Mutating a helical minibinder against a Paracoccaceae lipocalin

A tryptophan on a beta strand is the most distinctive residue of this site on a lipocalin from Paracoccaceae. Its indole offers both a broad nonpolar face and an NH that can donate a hydrogen bond.

The target sequence: MRRLGLLVLLAACTARPEPVAVTRDLSRPVYSIAGFDAARLSGDWVQVAGFGDCAGGRLQVGARVAYDLCLASGRAAGEAQATGVPGRFETQDGGLWVLWADADNRTLVIGAPDGRIGAVLNRGADISPDRLTAARDILSFNGYDVERLRAY

The starting design, a 72-residue minibinder: SEEIIEKMAEIILDELSELIEKKPKNRKIVLELYFKLQHYLEQFEEFDEEEFIKLLKEVYEKIEKIKEEKNQ

The two are predicted to dock like this:
Amino acid sequence: MRRLGLLVLLAACTARPEPVAVTRDLSRPVYSIAGFDAARLSGDWVQVAGFGDCAGGRLQVGARVAYDLCLASGRAAGEAQATGVPGRFETQDGGLWVLWADADNRTLVIGAPDGRIGAVLNRGADISPDRLTAARDILSFNGYDVERLRAY
Amino acid sequence: SEEIIEKMAEIILDELSELIEKKPKNRKIVLELYFKLQHYLEQFEEFDEEEFIKLLKEVYEKIEKIKEEKNQ
Repeated sequence: MRRLGLLVLLAACTARPEPVAVTRDLSRPVYSIAGFDAARLSGDWVQVAGFGDCAGGRLQVGARVAYDLCLASGRAAGEAQATGVPGRFETQDGGLWVLWADADNRTLVIGAPDGRIGAVLNRGADISPDRLTAARDILSFNGYDVERLRAY
Repeated sequence: SEEIIEKMAEIILDELSELIEKKPKNRKIVLELYFKLQHYLEQFEEFDEEEFIKLLKEVYEKIEKIKEEKNQ
């Protein structure tokens, strides 16, 4: 039995599985912001860009972090659970880390090492081109395939 | 102390975060510094304190040079 298992393993190495609905290079590290402050980031956030083929979603930051996002895997919603590391949350749909918040707390970039969640959030539906470019560059630096990033 | 160094690093990270938006021509180097420093903070107990202080000084000096450049 173990002799046949070895041959199967070699064949499996040549049969690539279908790509998971992730949009980043999983070999690259991801970093969250060091100074996460829920009070500064509280309120409603509109998803203005992402990797899904759906309408942009939203994020609510407060005593709880609630999401309803357009992801590469489709529309997904839930409540994010704090991990004990500021700015890092876990969800049933993947990690949800705050990668960047702009100086005026008007734009957020979120992602995570598993690459299942990747998004740009903004206080309103209209984001300046300069800030969207900065957010895109942050996602790219964190290994996301920003050629697939869509503005909503 | 460790607490002071971490606080200094947080201040420097806040300045880098502002420069990501405000200095688009320098964004590549600013992002490299920003996430390098984030990496050091995440693994702070695994790094030599003197080496970390040297990194903070180097980053601060680069921030000052970037601030002096025209935003064009």

All structures and changes in binding described here were predicted by computer, and none was measured at the bench. Each step was made on the best design so far, called the current lead, and compared with it.

At the start, the binder's first helix lay against that tryptophan, target Trp100, through Ser17 and Ile20. Its second helix ran along the target helix bearing Asp137, Ile138 and Phe141, and reached the target loop from Tyr31 to Ala34.

Step 1, L31I, was predicted to be harmless but no improvement. Binder Leu31, in the second helix, had rested against target Asp137 and Phe141, and isoleucine kept both while adding Ile138. Either aliphatic shape seemed to suit this patch, and the starting design remained the current lead.

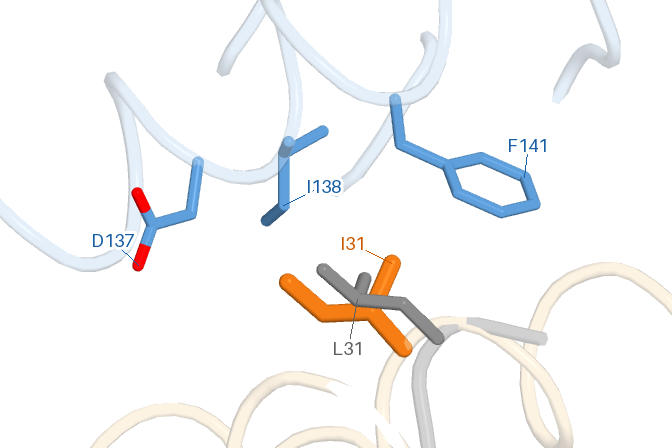
L31I, with the old side chain in gray, the new one in orange, and target Asp137, Ile138 and Phe141 in blue. Throughout, dashed lines are the polar contacts of just the one model drawn; the text follows the consensus of the predictions, so the two can differ.

Step 2, I20H, gave a poorer predicted binder. Binder Ile20 had lain against target Trp100 and Ile138, whereas the histidine variant could not be placed reliably. A polar ring is plausibly a poor match for those greasy side chains, though there were no new contacts to check that against.

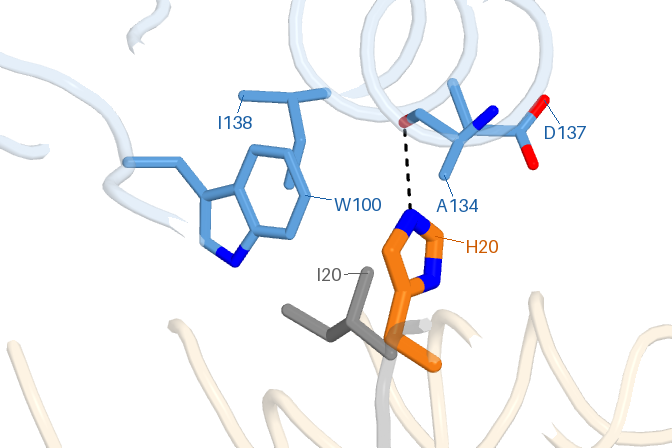
I20H beside target Trp100, Ala134, Asp137 and Ile138.

With F35Y in step 3, the design became a far better predicted binder. Phe35, in the binder's second helix, had touched target Tyr31, Ile138 and Phe141. Tyrosine kept Tyr31 and Phe141, traded Ile138 for Leu99, and hydrogen bonded to target Asn142 and the Leu99 backbone. The likely explanation is that its hydroxyl found polar partners at the edge of an aromatic patch that already suited the ring.

Elsewhere, binder Asp14 gained a salt bridge to target Arg40, while binder Glu42 lost its bridge to target Arg88. Binder Leu31 and Tyr34 also picked up target Ile138 and Ile33, respectively. This design became the current lead.

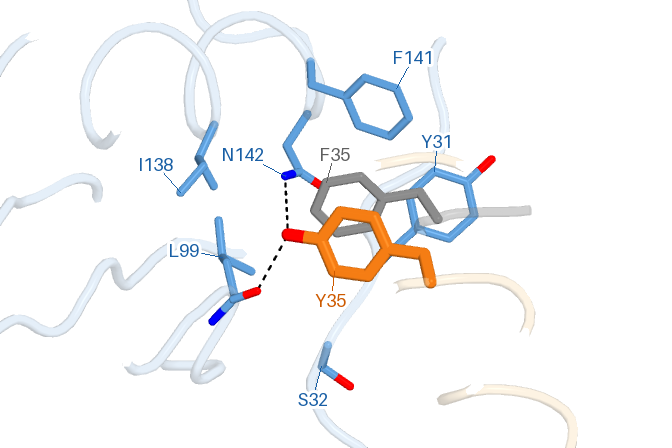
F35Y among target Tyr31, Leu99, Phe141 and Asn142.

Step 4, I20W+K28L, was predicted to be very harmful. Binder Ile20 had sat against target Trp100 and Ile138, while binder Lys28 only grazed target Phe141. No trustworthy arrangement emerged for the variant. Crowding by the bulky new tryptophan is a reasonable guess, but neither mutation was tried alone.

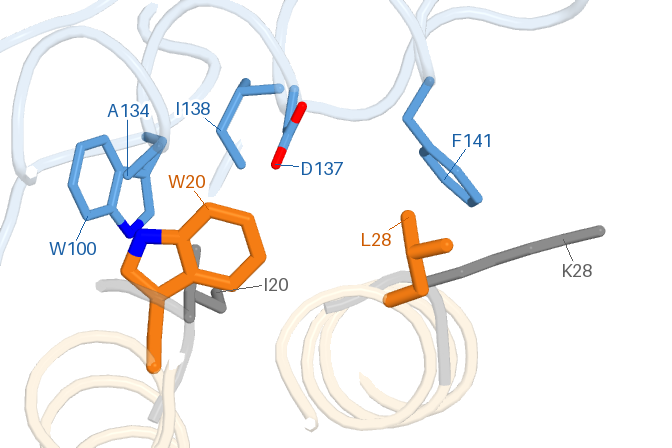
I20W+K28L with target Trp100, Ile138 and Phe141.

E21W+Y35D, in step 5, made a much poorer predicted binder. At binder position 21, in the first helix, tryptophan gave up a salt bridge to target Arg131 and lay against Trp100, Asp130 and Arg131. Binder Asp35 still touched target Tyr31 and Phe141 but lost the packing on Leu99 and the hydrogen bonds to Leu99 and Asn142. A short, charged side chain among aromatics was probably costly, although the blame cannot be divided here.

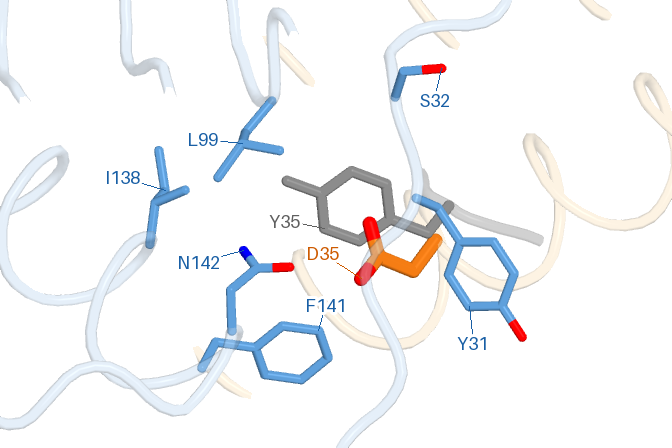
Y35D with target Tyr31, Leu99, Phe141 and Asn142.

Step 6 combined L31I+E42I and was predicted to be helpful. Binder Ile31 touched target Ile138 and Phe141, just as the leucine had. Further along the second helix, Glu42 had only brushed target Ala34, Val85 and Arg88, and isoleucine now settled onto Ala34 and Val85.

Since L31I alone had made no difference in the starting design, E42I is the likelier source of the gain. The glutamate had already lost its salt bridge, so a nonpolar replacement presumably had little to give up and a small hydrophobic patch to cover. Both mutations joined F35Y in the current lead.

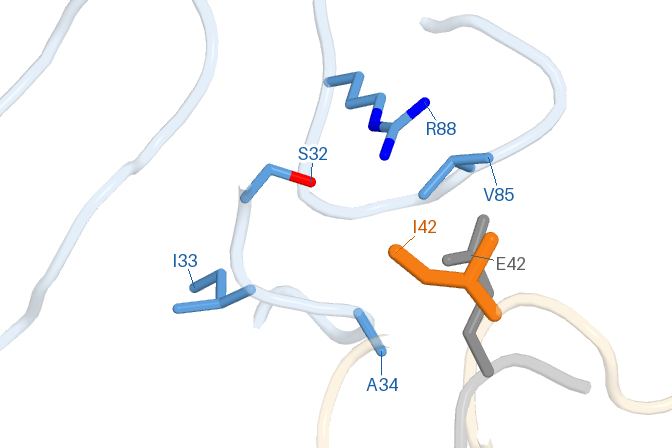
E42I near target Ala34, Val85 and Arg88.

Step 7, Q38N, produced a far poorer predicted binder. Gln38, in the binder's second helix, had leaned on target Ile33 and hydrogen bonded to the Ala34 backbone. Asparagine kept these, and even added packing on target Ala34 and a bond to the Ser32 backbone. However, binder Tyr35 stopped packing against target Leu99, and binder Ile42 left target Val85. One reading is that an amide shorter by a methylene could reach the loop only by shifting its neighbours out of place.

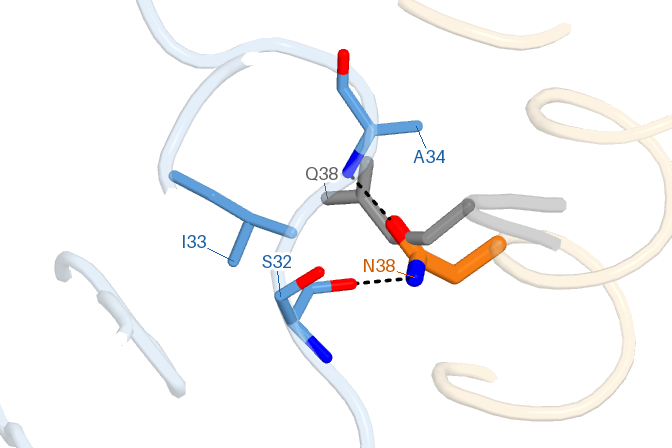
Q38N against target Ser32, Ile33 and Ala34.

In step 8, I20L+E21P left predicted binding about the same, and the current lead stood. Binder Leu20 kept target Trp100 but lost Ile138. Binder Pro21 touched target Trp100, Asp130, Arg131 and Ala134, without the salt bridge to Arg131. The glutamate had also sat near the negative charge of target Asp102, so losing an attraction and a repulsion together may have evened out. Proline usually strains a helix, which makes this tolerance worth treating cautiously.

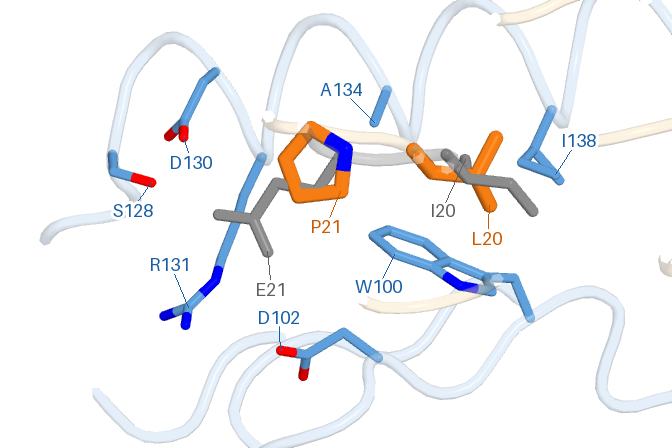
I20L+E21P with target Trp100, Asp102, Arg131 and Ile138.

H39E, step 9, was predicted to be harmless and was not kept. His39, in the binder's second helix, had no lasting contact with the target, whereas glutamate touched target Tyr31 and formed a salt bridge with Arg88. Surface ion pairs often barely repay the cost of shedding water, which could explain the lack of gain.

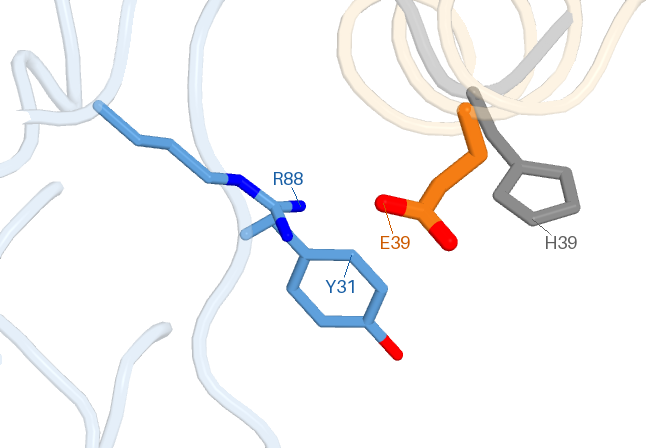
H39E beside target Tyr31 and Arg88.

Step 10, I53K, gave neither a better nor a poorer predicted binder. Position 53 lies in the binder's third helix, and neither side chain held any contact with the target, which probably explains the indifference. The current lead kept its isoleucine.

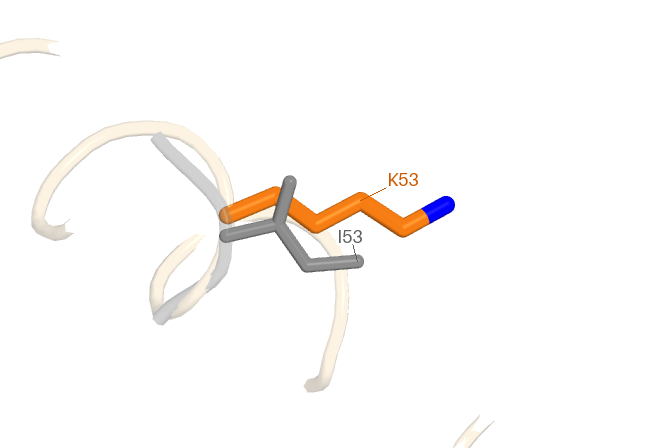
I53K, with no target residue near enough to be drawn.

For step 11, E21V was predicted to be neutral and was left behind. Binder Val21 stayed against target Trp100 and Arg131 and added Asp130. It shed both the salt bridge to target Arg131 and the like charge near Asp102, supporting the idea that the glutamate's charge brought little net benefit.

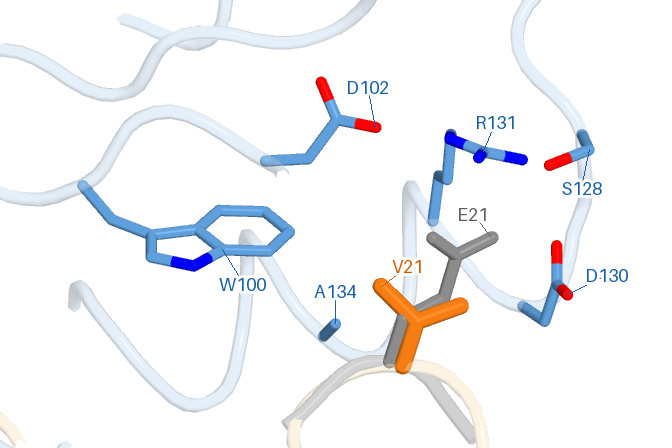
E21V among target Trp100, Asp102, Asp130 and Arg131.

Step 12, Y35H, was predicted to be harmful. Binder His35 still met target Tyr31 and Phe141, but no longer touched Leu99 or bonded to its backbone or to Asn142. Histidine can form hydrogen bonds, so what it lacked was probably the reach of tyrosine's hydroxyl.

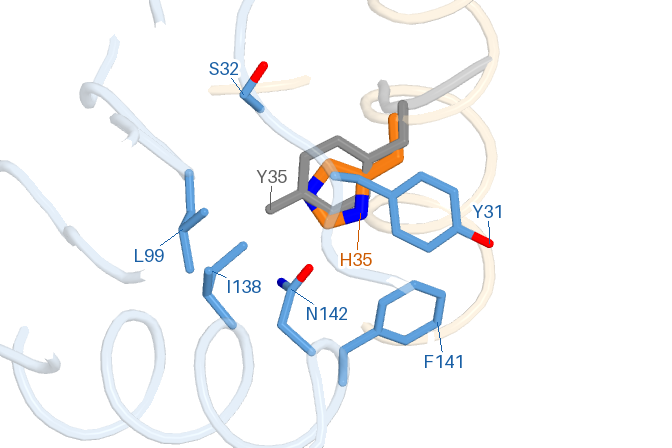
Y35H beside target Tyr31, Leu99, Phe141 and Asn142.

Q38N+E64I, in step 13, yielded a much poorer predicted binder. Binder position 64, in the third helix, stayed clear of the target before and after. Binder Asn38 again bonded to the backbone of target Ser32 and Ala34, while binder Tyr34, Tyr35 and Ile42 lost their packing on target Ile33, Leu99 and Val85, respectively. Q38N alone had been enough for a large drop.

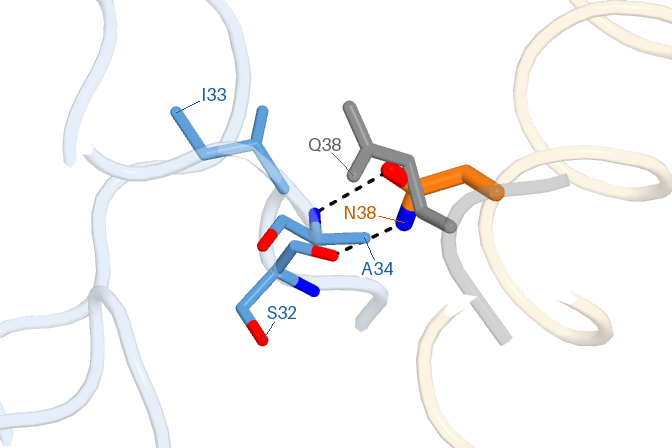
Q38N beside target Ser32, Ile33 and Ala34.

Step 14, Q38N+L56A, was predicted to be strongly harmful too. Neither leucine nor alanine at binder position 56, also in the third helix, engaged the target. The asparagine made the same backbone bonds as before, and binder Tyr35 again lost its packing on target Leu99. That loss was common to every Asn38 variant, suggesting that the fits of binder positions 35 and 38 were coupled.

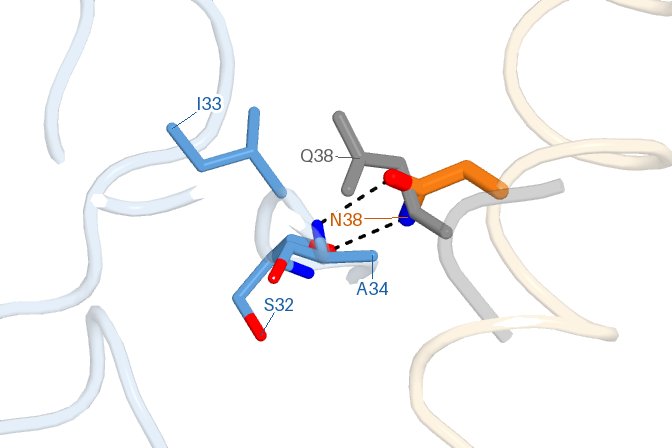
Q38N with target Ser32, Ile33 and Ala34.

In step 15, E21D+R27F made the design a far poorer predicted binder. Binder Asp21 retained the salt bridge to target Arg131 but lost the packing against it and Trp100. Binder Arg27, in the second helix, had lain on target Ala134 and paired with Asp137, whereas phenylalanine merely touched Asp137. Thinner packing at position 21 or a bulky ring beside a carboxylate could each have contributed.

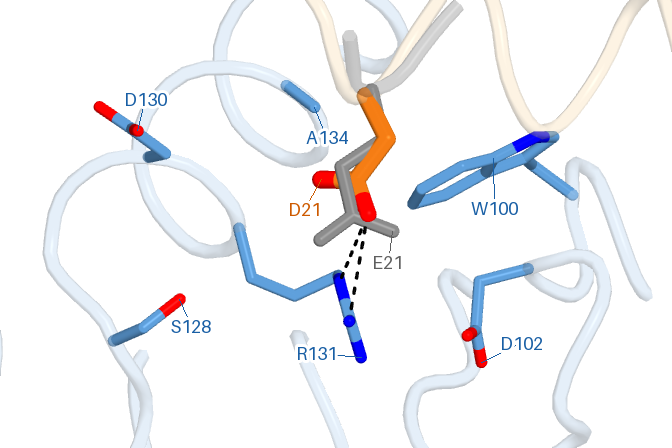
E21D near target Trp100, Asp102 and Arg131.

Step 16, E18D+Y35F, was predicted to be harmful. In the binder's first helix, Asp18 rested on target Ala103, which the glutamate had only skimmed. Binder Phe35 packed against target Tyr31, Leu99, Ile138 and Phe141 but could not make tyrosine's hydrogen bonds. E18D was not isolated, but the result agreed with step 3 in pointing to the hydroxyl.

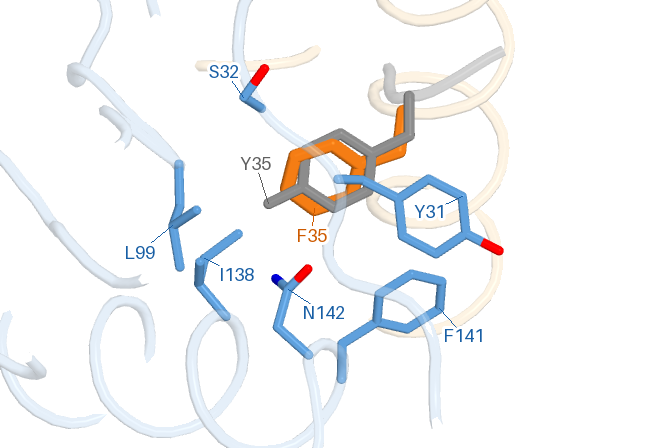
Y35F among target Tyr31, Leu99, Ile138, Phe141 and Asn142.

With E21V+K28R in step 17, predicted binding hardly moved, and the current lead was retained. Binder Val21 again traded the salt bridge for simple packing on target Trp100, Asp130 and Arg131. Binder Arg28, like the lysine before it, only just reached target Phe141, so that swap changed little chemically.

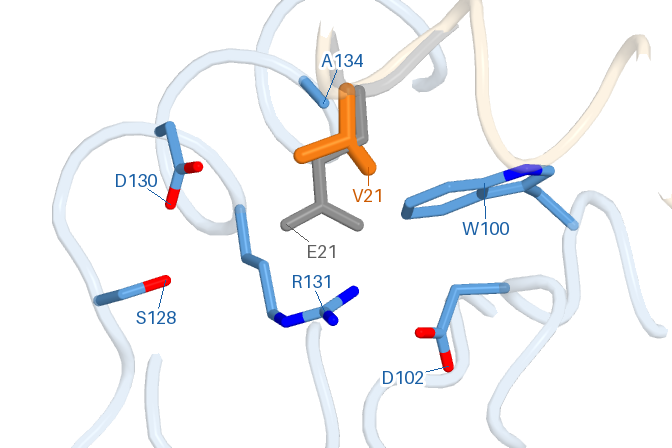
E21V with target Trp100, Asp102, Asp130 and Arg131.

Step 18, Y34L+I42H, was predicted to be severely harmful. Tyr34, in the binder's second helix, had spanned target Ile33 and Trp100, while leucine scarcely reached Trp100. Binder His42 kept target Ala34 and hydrogen bonded to Ser32 and the Ile33 backbone, but left Val85. Binder Ile20 and Tyr35 also lost packing on target Ile138 and Leu99, respectively. The new polar bonds apparently could not replace so much hydrophobic contact, though either mutation may have been responsible.

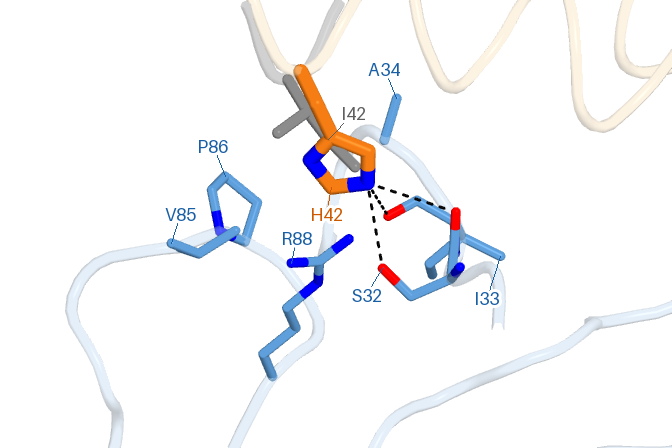
I42H near target Ser32, Ile33, Ala34 and Val85.

I20L+R27A, in step 19, was predicted to be harmless and did not displace the current lead. Binder Leu20 covered target Trp100 and Ile138 and added Ala134. Binder Ala27 still touched target Asp137 but lost Ala134 and the salt bridge. Binder Asp14 also lost its bridge to target Arg40, and binder Ser17 its bond to the target Ala101 backbone. These polar links appeared dispensable, unless new packing made up for them, so the missing Arg27 bridge alone seems unlikely to explain step 15.

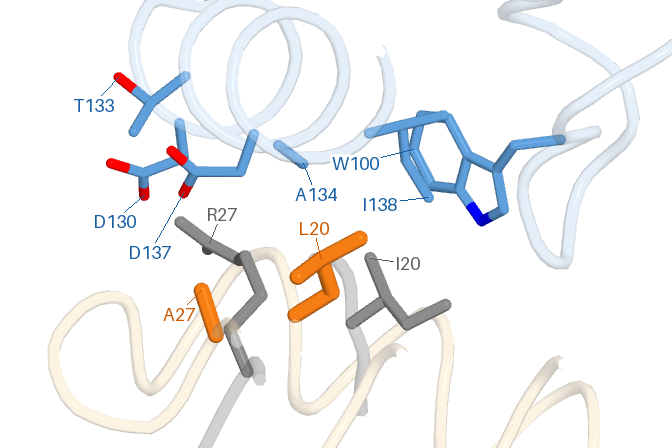
I20L+R27A with target Trp100, Ala134, Asp137 and Ile138.

The best design overall was that of step 6, carrying L31I+F35Y+E42I. It was a far better predicted binder than the start, with a confidently modelled interface.

Its sequence: SEEIIEKMAEIILDELSELIEKKPKNRKIVIELYYKLQHYLIQFEEFDEEEFIKLLKEVYEKIEKIKEEKNQ

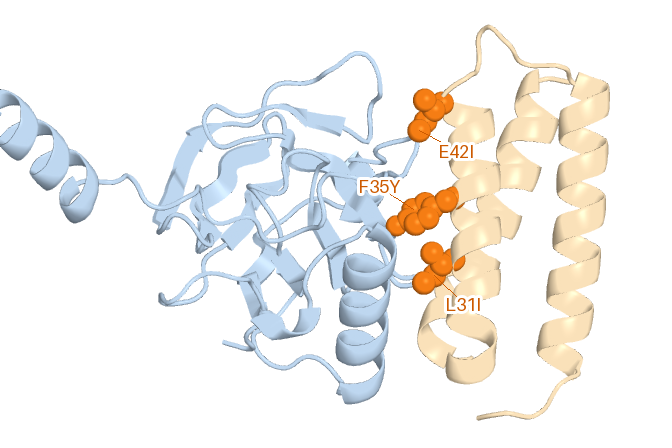
The whole final complex, with the target in pale blue, the binder in pale orange and the side chains that differ from the start as orange spheres.

For this target, the predictions favored an interface carried mainly by the binder's second helix. The clearest preference was tyrosine at position 35, with its ring against target Tyr31 and Phe141 and its hydroxyl reaching Asn142 and the Leu99 backbone. They also favored glutamine at binder position 38 for the target Ala34 backbone, and probably isoleucine at 42 for target Ala34 and Val85. Isoleucine or leucine served at binder positions 20 and 31, over target Trp100, Ile138 and Phe141. Binder Tyr34 looked worth keeping, although it was never changed alone.

Salt bridges from binder positions 21, 27 and 39 seemed to matter little. The predictions argued against histidine at binder position 20, losing the tyrosine at 35 and shortening the amide at 38, as well as the pairs I20W+K28L, E21D+R27F and Y34L+I42H. Across the site, they favored added hydrogen bonds only where the surrounding hydrophobic packing was preserved.